Target, the Rieske iron-sulfur subunit of a bacterial cytochrome bc1 complex: MDTFLDEIRVFIQRKGNGYRAMSAVCTHLGCTVNPDEKAGEGFRCPCHGSVFDEDGRVLEGPAPAPLPCYAVSLARDGRLVVDRDRTVTADRYLMLDTASTDAEGEPA

Starting antibody Fv: VH: QVQLQQSGPELVKPGASVKISCKASGYTFTSSYMNWVKQRPGQGLEWIGRINTDSGGTNYSEKFKGKATLTADKSSSTAYMHLSSLTSVDSAVYFCARSRLSRKEAGLMDYWGQGTSVTVSS VL: DILLTQSPAILSVSPGERVSLSCRASQSVVSYLHWYQQRTNGSPRPLIKYATESVSGIPSRFSGSGSGTDFTLNINSVESEDIADYFCQQDYYAEQTFGAGTKLELK

The two are predicted to dock like this:
């Protein structure tokens, strides 16, 4: 696990061979959101009860904007690198080749 | 068959309040959000807010905070919108509209009530 | 606040024509954009969800395309029952917003 990501409050999400970095910082007042274990998907802010889906859209509560996503690249050593200075939309995934049998079509 | 039946037209004086009802049938009421949308004559649609009919959680448009209050009564499968301190700009048709609690479809307003006309007269 | 700009405001057509209605978002809404039809004195109904997906029970002559900021509703061959106002709506941001609409009318 990349400990660098824990310090910057970022979720790394995997969908197939694609990776996405999503902010864990609530867009209301900056509390750290958590995975919504009761719903089994999405996120919940403990401070004021904002509810987010897996794409970071606000479903309920005072948060005004979706959780931002950050640009992700692959370092030469194989680690994922998150650029917190470059926000991207939730449809932007880094597509990787994997060693697994279902990994295909991914750029670097 | 999903149906949303709204209460009848309202004619009120400036400064009054109204409470519009939206009675749902044909589906499990607590499996949805109920949205409210304003439409003034010759103008587009304005989203007011929505309520989770199970938890009571709300999300309001900034423009309507302090103007609109959304509630739901599970036992009667009825959502309500209270509009306070009415002025002429509040004269409009108000719709209730369902969206599913499904994460993919939470923002899609799939079934709409017939609309409730509110007229604020001098 | 996400502004949705629809064009044209009014479109006059003859039955059988193919039409395209534009919706442009001030910021990317990804594909979280829906299209609604509202006939005179009626309530809105959804036609296309998530930019491109057909809503159940909607005639196949309606289709949607686009992503990000530029979206299009197509009506392959306009019928007289299609005379209505058409609205786009985004649900990517917490503040749900609608376009001002396009009025489709017969020549």
């Amino acid at each position: 696990m990349d400990t660098f990501l824990d310090e910057i409050r970022v979720f790394i999400q995997r969908k197939g061979n694609g990776y996405r970095a999503m902010s864990a910082v609530c867009t209301h007042l900056g509390c750290t959101v958590n995975p919504d274990e009761k719903a089994g998907e999405g996120f919940r802010c403990p401070c004021h009860g904002s509810v987010f889906d897996e794409d970071g859209r606000v479903l309920e509560g005072p948060a005004p904007a979706p959780l931002p996503c950050y640009a992700v690249s692959l370092a030469r050593d194989g680690r994922l690198v998150v650029d917190r200075d470059r926000t991207v939309t939730a449809d932007r995934y880094l597509m990787l080749d994997t060693a697994s049998t279902d990994a295909e079509g991914e750029p670097a | 068959q999903v149906q949303l039946q709204q209460s009848g037209p309202e004619l009120v004086k400036p400064g009054a309040s109204v409470k519009i009802s939206c009675k749902a049938s044909g589906y499990t009421f607590t499996s949805s959000y109920m949205n409210w949308v304003k439409q003034r004559p010759g103008q587009g649609l304005e989203w007011i807010g929505r309520i989770n009919t199970d938890s009571g959680g709300t999300n309001y448009s900034e423009k309507f905070k302090g103007k609109a209050t959304l509630t739901a009564d599970k036992s009667s499968s009825t959502a309500y919108m209270h509009l306070s301190s009415l002025t002429s700009v509040d004269s409009a048709v108000y719709f209730c509209a369902r969206s599913r609690l499904s994460r993919k479809e939470a923002g899609l307003m799939d079934y709409w009530g017939q609309g409730t006309s509110v007229t604020v007269s001098s | 606040d996400i502004l949705l700009t629809q064009s044209p405001a009014i479109l006059s057509v003859s039955p059988g024509e193919r039409v395209s209605l534009s919706c442009r978002a001030s910021q990317s809404v990804v594909s979280y954009l829906h299209w609604y039809q509202q006939r005179t004195n009626g309530s809105p109904r959804p036609l296309i969800k998530y930019a491109t997906e057909s809503v159940s029970g909607i005639p196949s002559r309606f289709s949607g395309s686009g992503s990000g900021t530029d979206f299009t509703l197509n009506i392959n061959s306009v019928e007289s029952e299609d005379i209505a106002d058409y609205f786009c709506q985004q649900d990517y941001y917490a503040e749900q917003t609608f376009g001002a609409g396009t009025k489709l009318e017969l020549k």

The site centres on a target loop running from Asp53 to Leu67, with neighbouring strands. The heavy chain meets Leu59, Glu60 and Gly61, and the light chain Asp55, Arg57, Pro64 and Pro66. Numbering is sequential along each chain. All structures and binding outcomes are computed predictions, not measurements. Each mutant is built from and compared with the reference, the best design so far.

## Mutant 1

Light p.Ser31Arg replaces a CDR-L1 serine with no steady target contact. Should it be adopted, the target is predicted to be held more tightly. Arg31 forms a salt bridge with target Glu106, which probably outweighs the loss of light Asp91's backbone hydrogen bond to target Arg57. This becomes the reference.

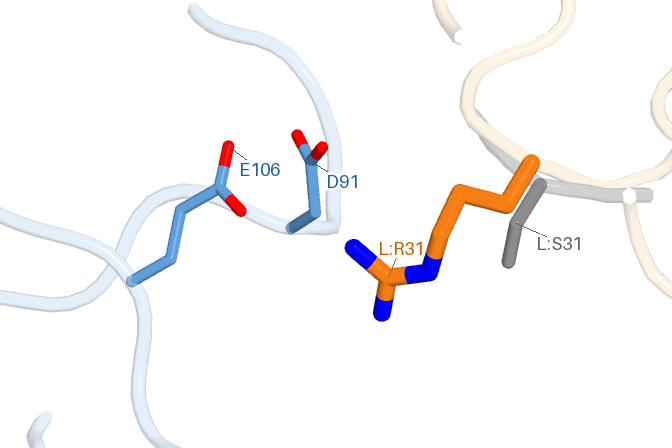
Light p.Ser31Arg with target Asp91 and Glu106 (old side chain gray, new orange, target blue). Throughout, dashed lines are the polar contacts of just the one model drawn; only those that persist from model to model count as bonds in the text.

## Mutant 2

Heavy p.Ala106Leu + light p.Tyr32Arg alters a CDR-H3 alanine grazing target Leu59 and a CDR-L1 tyrosine that hydrogen-bonds to target Asp55 and packs against Asp55 and Arg57. Built from the reference, this variant is predicted to be much the weaker binder. It cannot be placed reliably on the target. Repulsion from target Arg57 or crowding by leucine could be responsible, but the swaps cannot be separated.

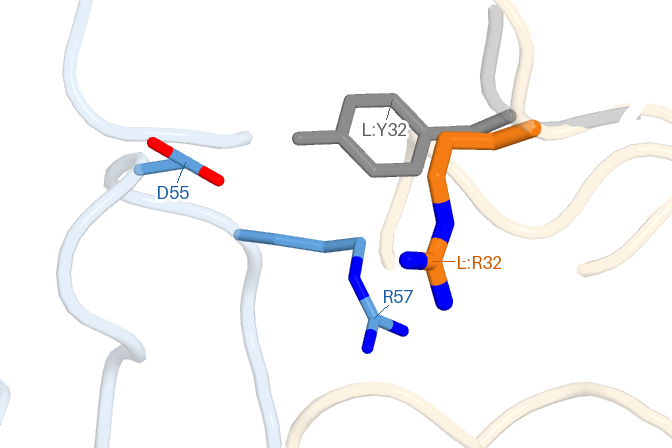
Light p.Tyr32Arg with target Asp55 and Arg57.

## Mutant 3

Light p.Tyr92Arg replaces a CDR-L3 ring resting on target Arg57 and Pro66. Its modelled affinity, compared with the reference's, is lower. Arg92 only brushes those residues, heavy Arg103 loses hydrogen bonds to the target's Glu41 and Phe52 backbone, and light Arg31 loses its salt bridge. A flexible cation probably suits this positively charged spot less than a ring does.

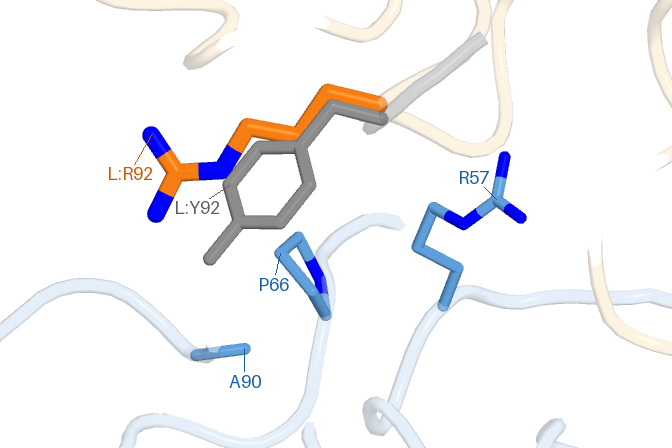
Light p.Tyr92Arg with target Arg57, Pro66 and Ala90.

## Mutant 4

Light p.Tyr93Lys changes the next CDR-L3 tyrosine, which covers target Ala65 and Pro66. Carrying it, the antibody is expected to bind worse than the reference. Lys93 keeps only Pro66, and light Ala94 comes away from target Pro64. A narrow, charged side chain seems a poor cover for this nonpolar patch.

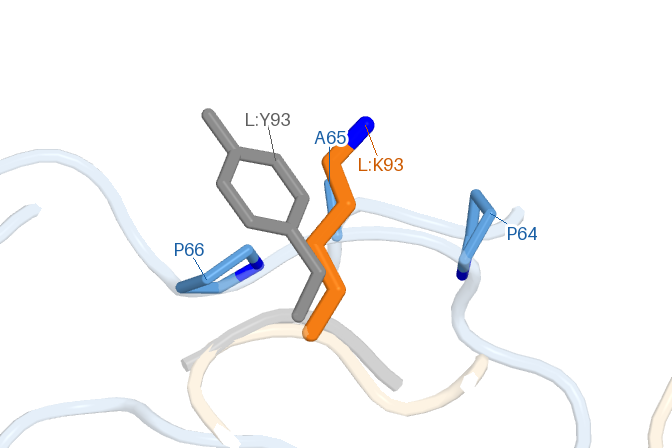
Light p.Tyr93Lys with target Pro64, Ala65 and Pro66.

## Mutant 5

Light p.Tyr93Leu replaces the same ring over target Ala65 and Pro66. When it is introduced, predicted affinity falls. Leu93 also keeps only Pro66, while light Asp91 gains a backbone hydrogen bond to target Arg57 and heavy Arg103 loses one. Hydrophobicity alone appears insufficient without a ring's breadth.

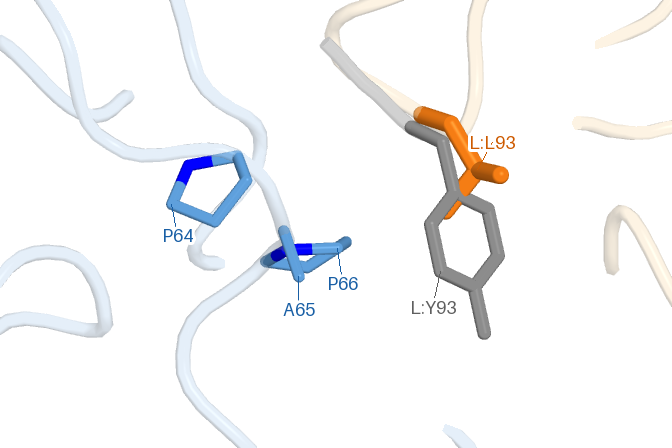
Light p.Tyr93Leu with target Pro64, Ala65 and Pro66.

## Mutant 6

Heavy p.Gly57Asn + light p.Tyr93Trp changes a CDR-H2 glycine in marginal contact with target Glu60, and the ring over target Ala65 and Pro66. Should both be adopted, the modelled grip on the target tightens. Asn57 hydrogen-bonds to Glu60, Trp93 covers Ala65 and Pro66, and light Tyr92 gains a hydrogen bond to the target's Asp55 backbone. Some contacts lapse, including light Arg31's bridge to target Glu106. The added donor and the broader ring may each help, though neither is tested alone. Both enter the reference.

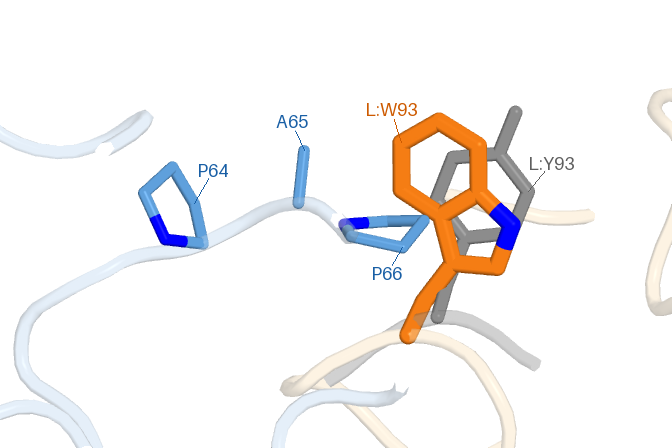
Light p.Tyr93Trp with target Pro64, Ala65 and Pro66.

## Mutant 7

Light p.Ala94Ile enlarges a CDR-L3 residue that packs against target Val58 and Pro64 and shares a backbone hydrogen bond with Pro64. Against the reference, this variant is the weaker predicted binder. Ile94 keeps the packing and reaches target Glu60, but loses the hydrogen bond. Branching so near the backbone may disturb that pairing.

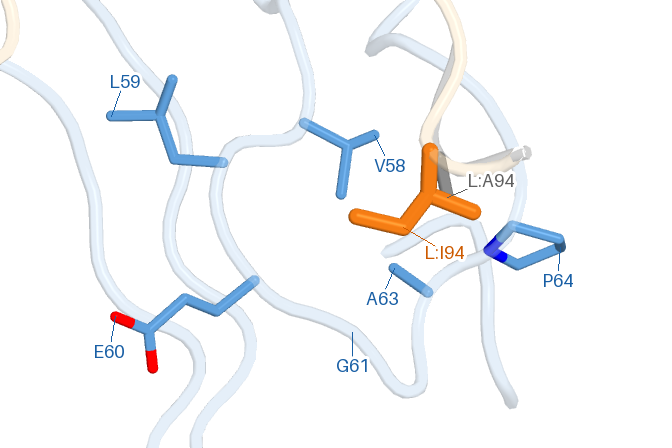
Light p.Ala94Ile with target Val58, Glu60 and Pro64.

## Mutant 8

Light p.Tyr50Leu + p.Asp91Pro removes a CDR-L2 tyrosine grazing target Arg57 and a CDR-L3 aspartate salt-bridged to it. The computed affinity comes out below the reference's. Leu50 makes no steady contact, and Pro91 merely skims Arg57. Heavy Arg103 gains a salt bridge to target Glu41 but loses hydrogen bonds to Phe52 and Arg57. Depriving Arg57 of its counter-charge is a likely cost, although the pair prevents firm attribution.

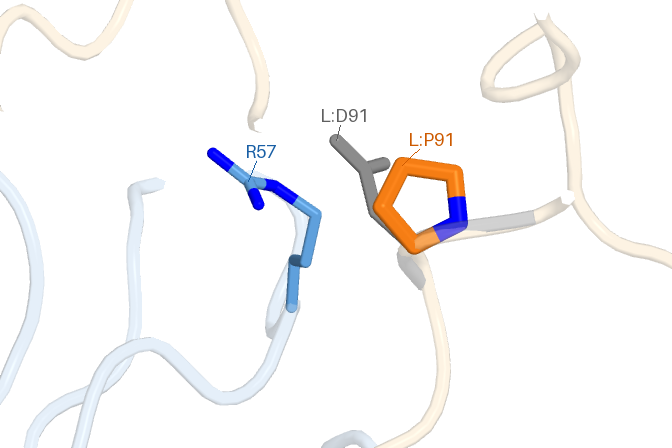
Light p.Asp91Pro with target Arg57.

## Mutant 9

Light p.Ala94Leu returns to the alanine that touches target Val58 and Pro64 and pairs with the Pro64 backbone. Carrying it, the antibody is predicted to bind better than the reference. Leu94 preserves these contacts and adds packing on target Gly61. Branching one carbon further out than isoleucine, it seems to fill the space without disturbing the backbone. The swap is carried forward.

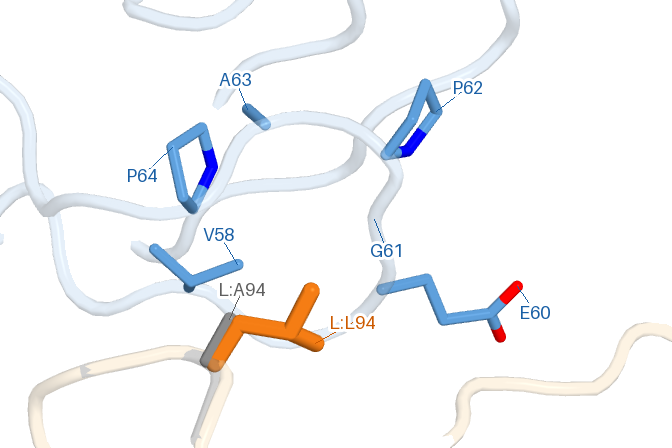
Light p.Ala94Leu with target Val58, Gly61 and Pro64.

## Mutant 10

Heavy p.Ser55Lys replaces a CDR-H2 serine without a lasting target contact. With it in place, predicted affinity roughly holds. Lys55 lies near the like-charged target Arg44. Heavy Asn52 and Asn59 lose hydrogen bonds to target Glu60 and Gly61, while heavy Tyr33 gains one to target Leu59 and light Leu94 reaches target Ala63. Gains and losses may cancel, and the reference stands.

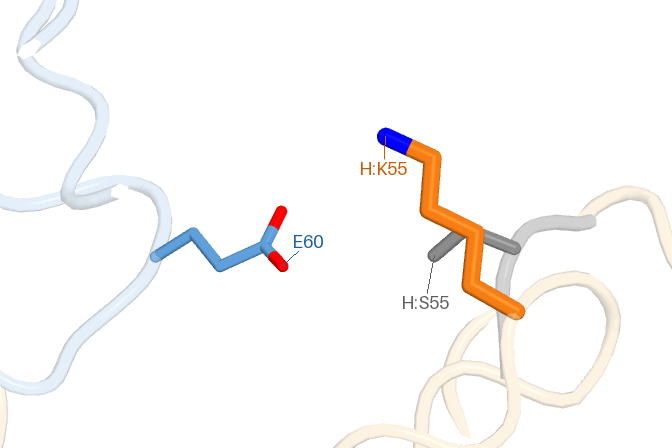
Heavy p.Ser55Lys with target Glu60.

## Mutant 11

Light p.Tyr92Arg is revisited now that the tyrosine, besides packing on target Arg57 and Pro66, hydrogen-bonds to the Asp55 backbone and pairs backbone to backbone with Val58. Should it be adopted, the target is expected to be held more weakly. Arg92 retains only Val58 and Pro66, and light Tyr32 stops packing on Asp55. Again, a cation seems a poor substitute for the ring.

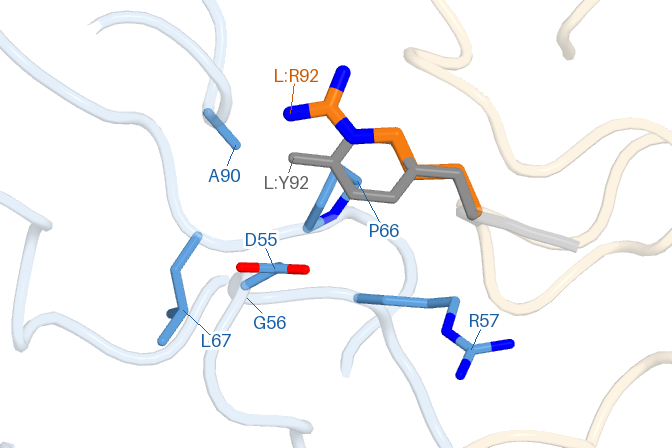
Light p.Tyr92Arg with target Asp55, Arg57 and Pro66.

## Mutant 12

Light p.Tyr32Asn shortens the residue that hydrogen-bonds to target Asp55 and lies against Asp55 and Arg57. Of this variant and the reference, the variant is the weaker binder in the model. Asn32 scarcely reaches Arg57 and loses Asp55, although light Tyr50 gains a hydrogen bond to Arg57. Asparagine is polar but probably too short to do the tyrosine's work.

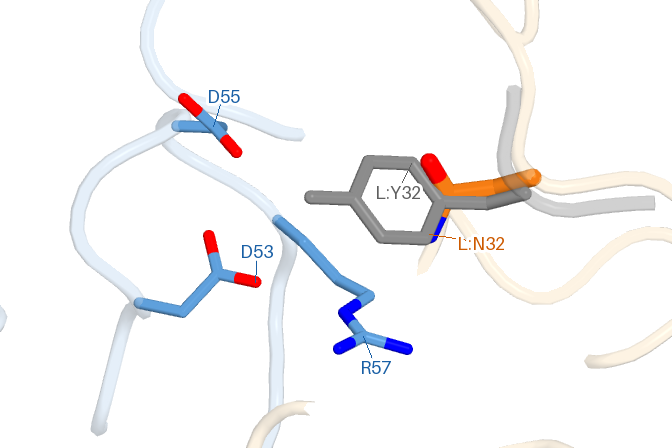
Light p.Tyr32Asn with target Asp53, Asp55 and Arg57.

## Mutant 13

Light p.Asp91Ile changes only the aspartate salt-bridged to target Arg57. Its predicted affinity is far lower than the reference's. Ile91 packs on Arg57 without balancing its charge, and heavy Tyr33, Asn52 and Asn57 each lose an interaction with target Glu60. The salt bridge may therefore help position the whole antibody.

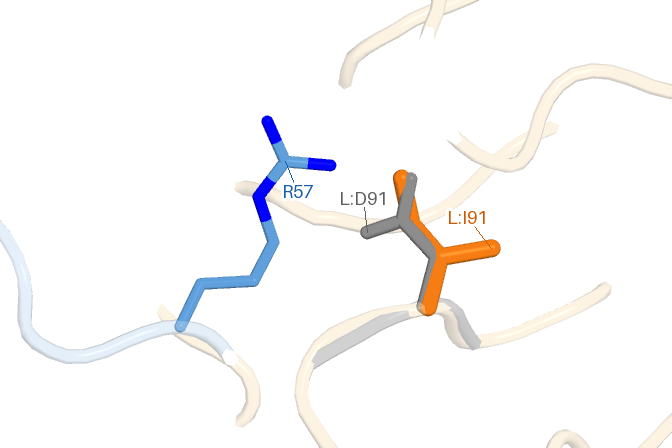
Light p.Asp91Ile with target Arg57.

## Mutant 14

Light p.Tyr32Asn + p.Glu95Ser alters the tyrosine on target Asp55 and Arg57 and a CDR-L3 glutamate with no stable target contact. Carrying both, the antibody is computed to bind far worse than the reference. Asn32 just grazes Arg57, and Ser95 finds no steady partner. The drop exceeds that of p.Tyr32Asn alone, suggesting a role for Glu95 that its contacts do not explain.

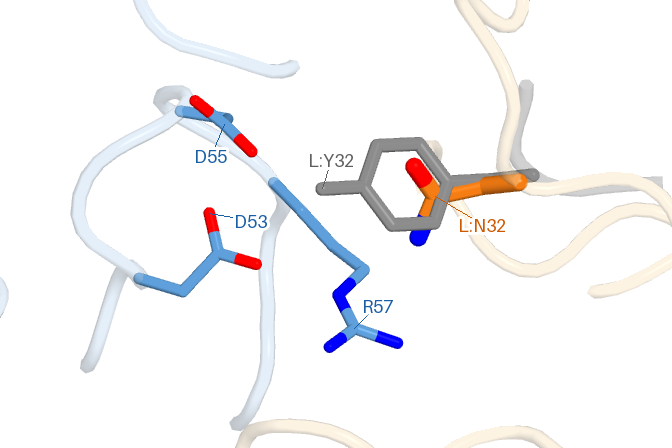
Light p.Tyr32Asn with target Asp53, Asp55 and Arg57.

## Mutant 15

Heavy p.Asp54Gly + light p.Tyr92Arg changes a CDR-H2 aspartate lacking steady target contact and the tyrosine engaging target Asp55, Arg57, Val58 and Pro66. When both go in, modelled affinity falls. Gly54 stays unengaged, and Arg92 keeps all but Asp55. Light Leu94 gains packing on target Pro62 and Ala63, but heavy Asn52 and Asn59 lose their hydrogen bonds. Arg92, unfavorable alone, is the likelier cause.

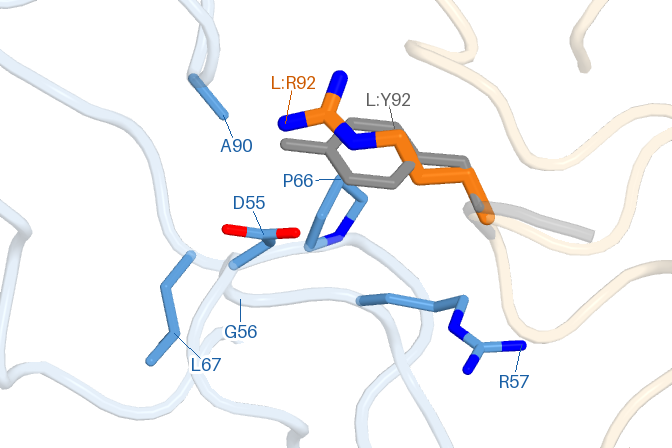
Light p.Tyr92Arg with target Asp55, Arg57 and Pro66.

## Mutant 16

Heavy p.Asn59Pro + light p.Tyr32Asn removes a CDR-H2 asparagine hydrogen-bonded to the target's Gly61 backbone, and the tyrosine on target Asp55 and Arg57. Should the pair be adopted, the predicted hold is far weaker. Pro59 has no steady contact, Asn32 hardly meets Arg57, and heavy Asn57 releases target Glu60. Proline cannot donate a hydrogen bond and may distort the loop, plausibly deepening the loss seen with p.Tyr32Asn alone.

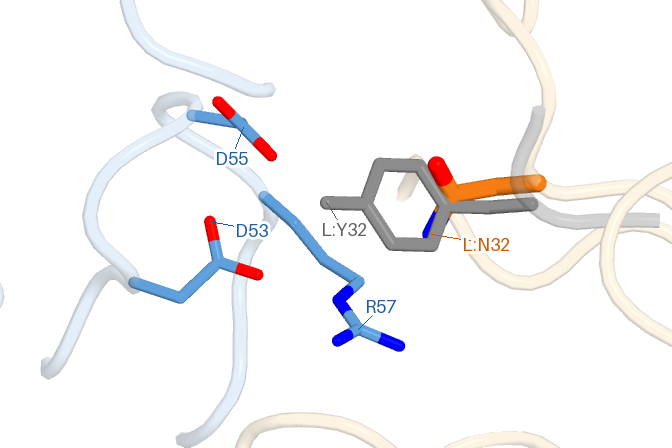
Light p.Tyr32Asn with target Asp53, Asp55 and Arg57.

## Final design

The best design is mutant 9, combining heavy p.Gly57Asn with light p.Ser31Arg + p.Tyr93Trp + p.Ala94Leu. It is predicted to bind far better than the starting antibody, through a confidently modelled interface.

Final sequence: VH: QVQLQQSGPELVKPGASVKISCKASGYTFTSSYMNWVKQRPGQGLEWIGRINTDSGNTNYSEKFKGKATLTADKSSSTAYMHLSSLTSVDSAVYFCARSRLSRKEAGLMDYWGQGTSVTVSS VL: DILLTQSPAILSVSPGERVSLSCRASQSVVRYLHWYQQRTNGSPRPLIKYATESVSGIPSRFSGSGSGTDFTLNINSVESEDIADYFCQQDYWLEQTFGAGTKLELK

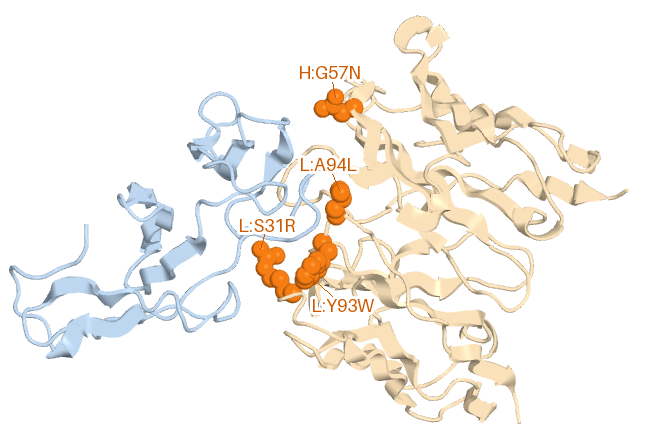
The final complex, with the target pale blue, the antibody pale orange and side chains that differ from the start as orange spheres.

Around target Asp55 and Arg57, the predictions favor an acid at light 91 and tyrosines at light 32 and 92, which supply both packing and hydrogen bonds. Arginine suits light 31, where it finally bridges to Asp55. The target's nonpolar Val58 and Pro64 to Pro66 favor a broad aromatic at light 93 and leucine at light 94, with backbone pairing intact.

In the heavy chain, Tyr33, Asn52 and Asn57 hydrogen-bond to target Glu60, while Arg50 and Asn59 engage the neighbouring backbone and Arg103 bridges to target Asp36. Of these, only positions 57 and 59 are varied, both in paired swaps.

The predictions disfavor removing the charge at light 91, shortening light 32, arginine at light 92, lysine or leucine at light 93 and isoleucine at light 94. More tentatively, they argue against proline at heavy 59 and serine at light 95.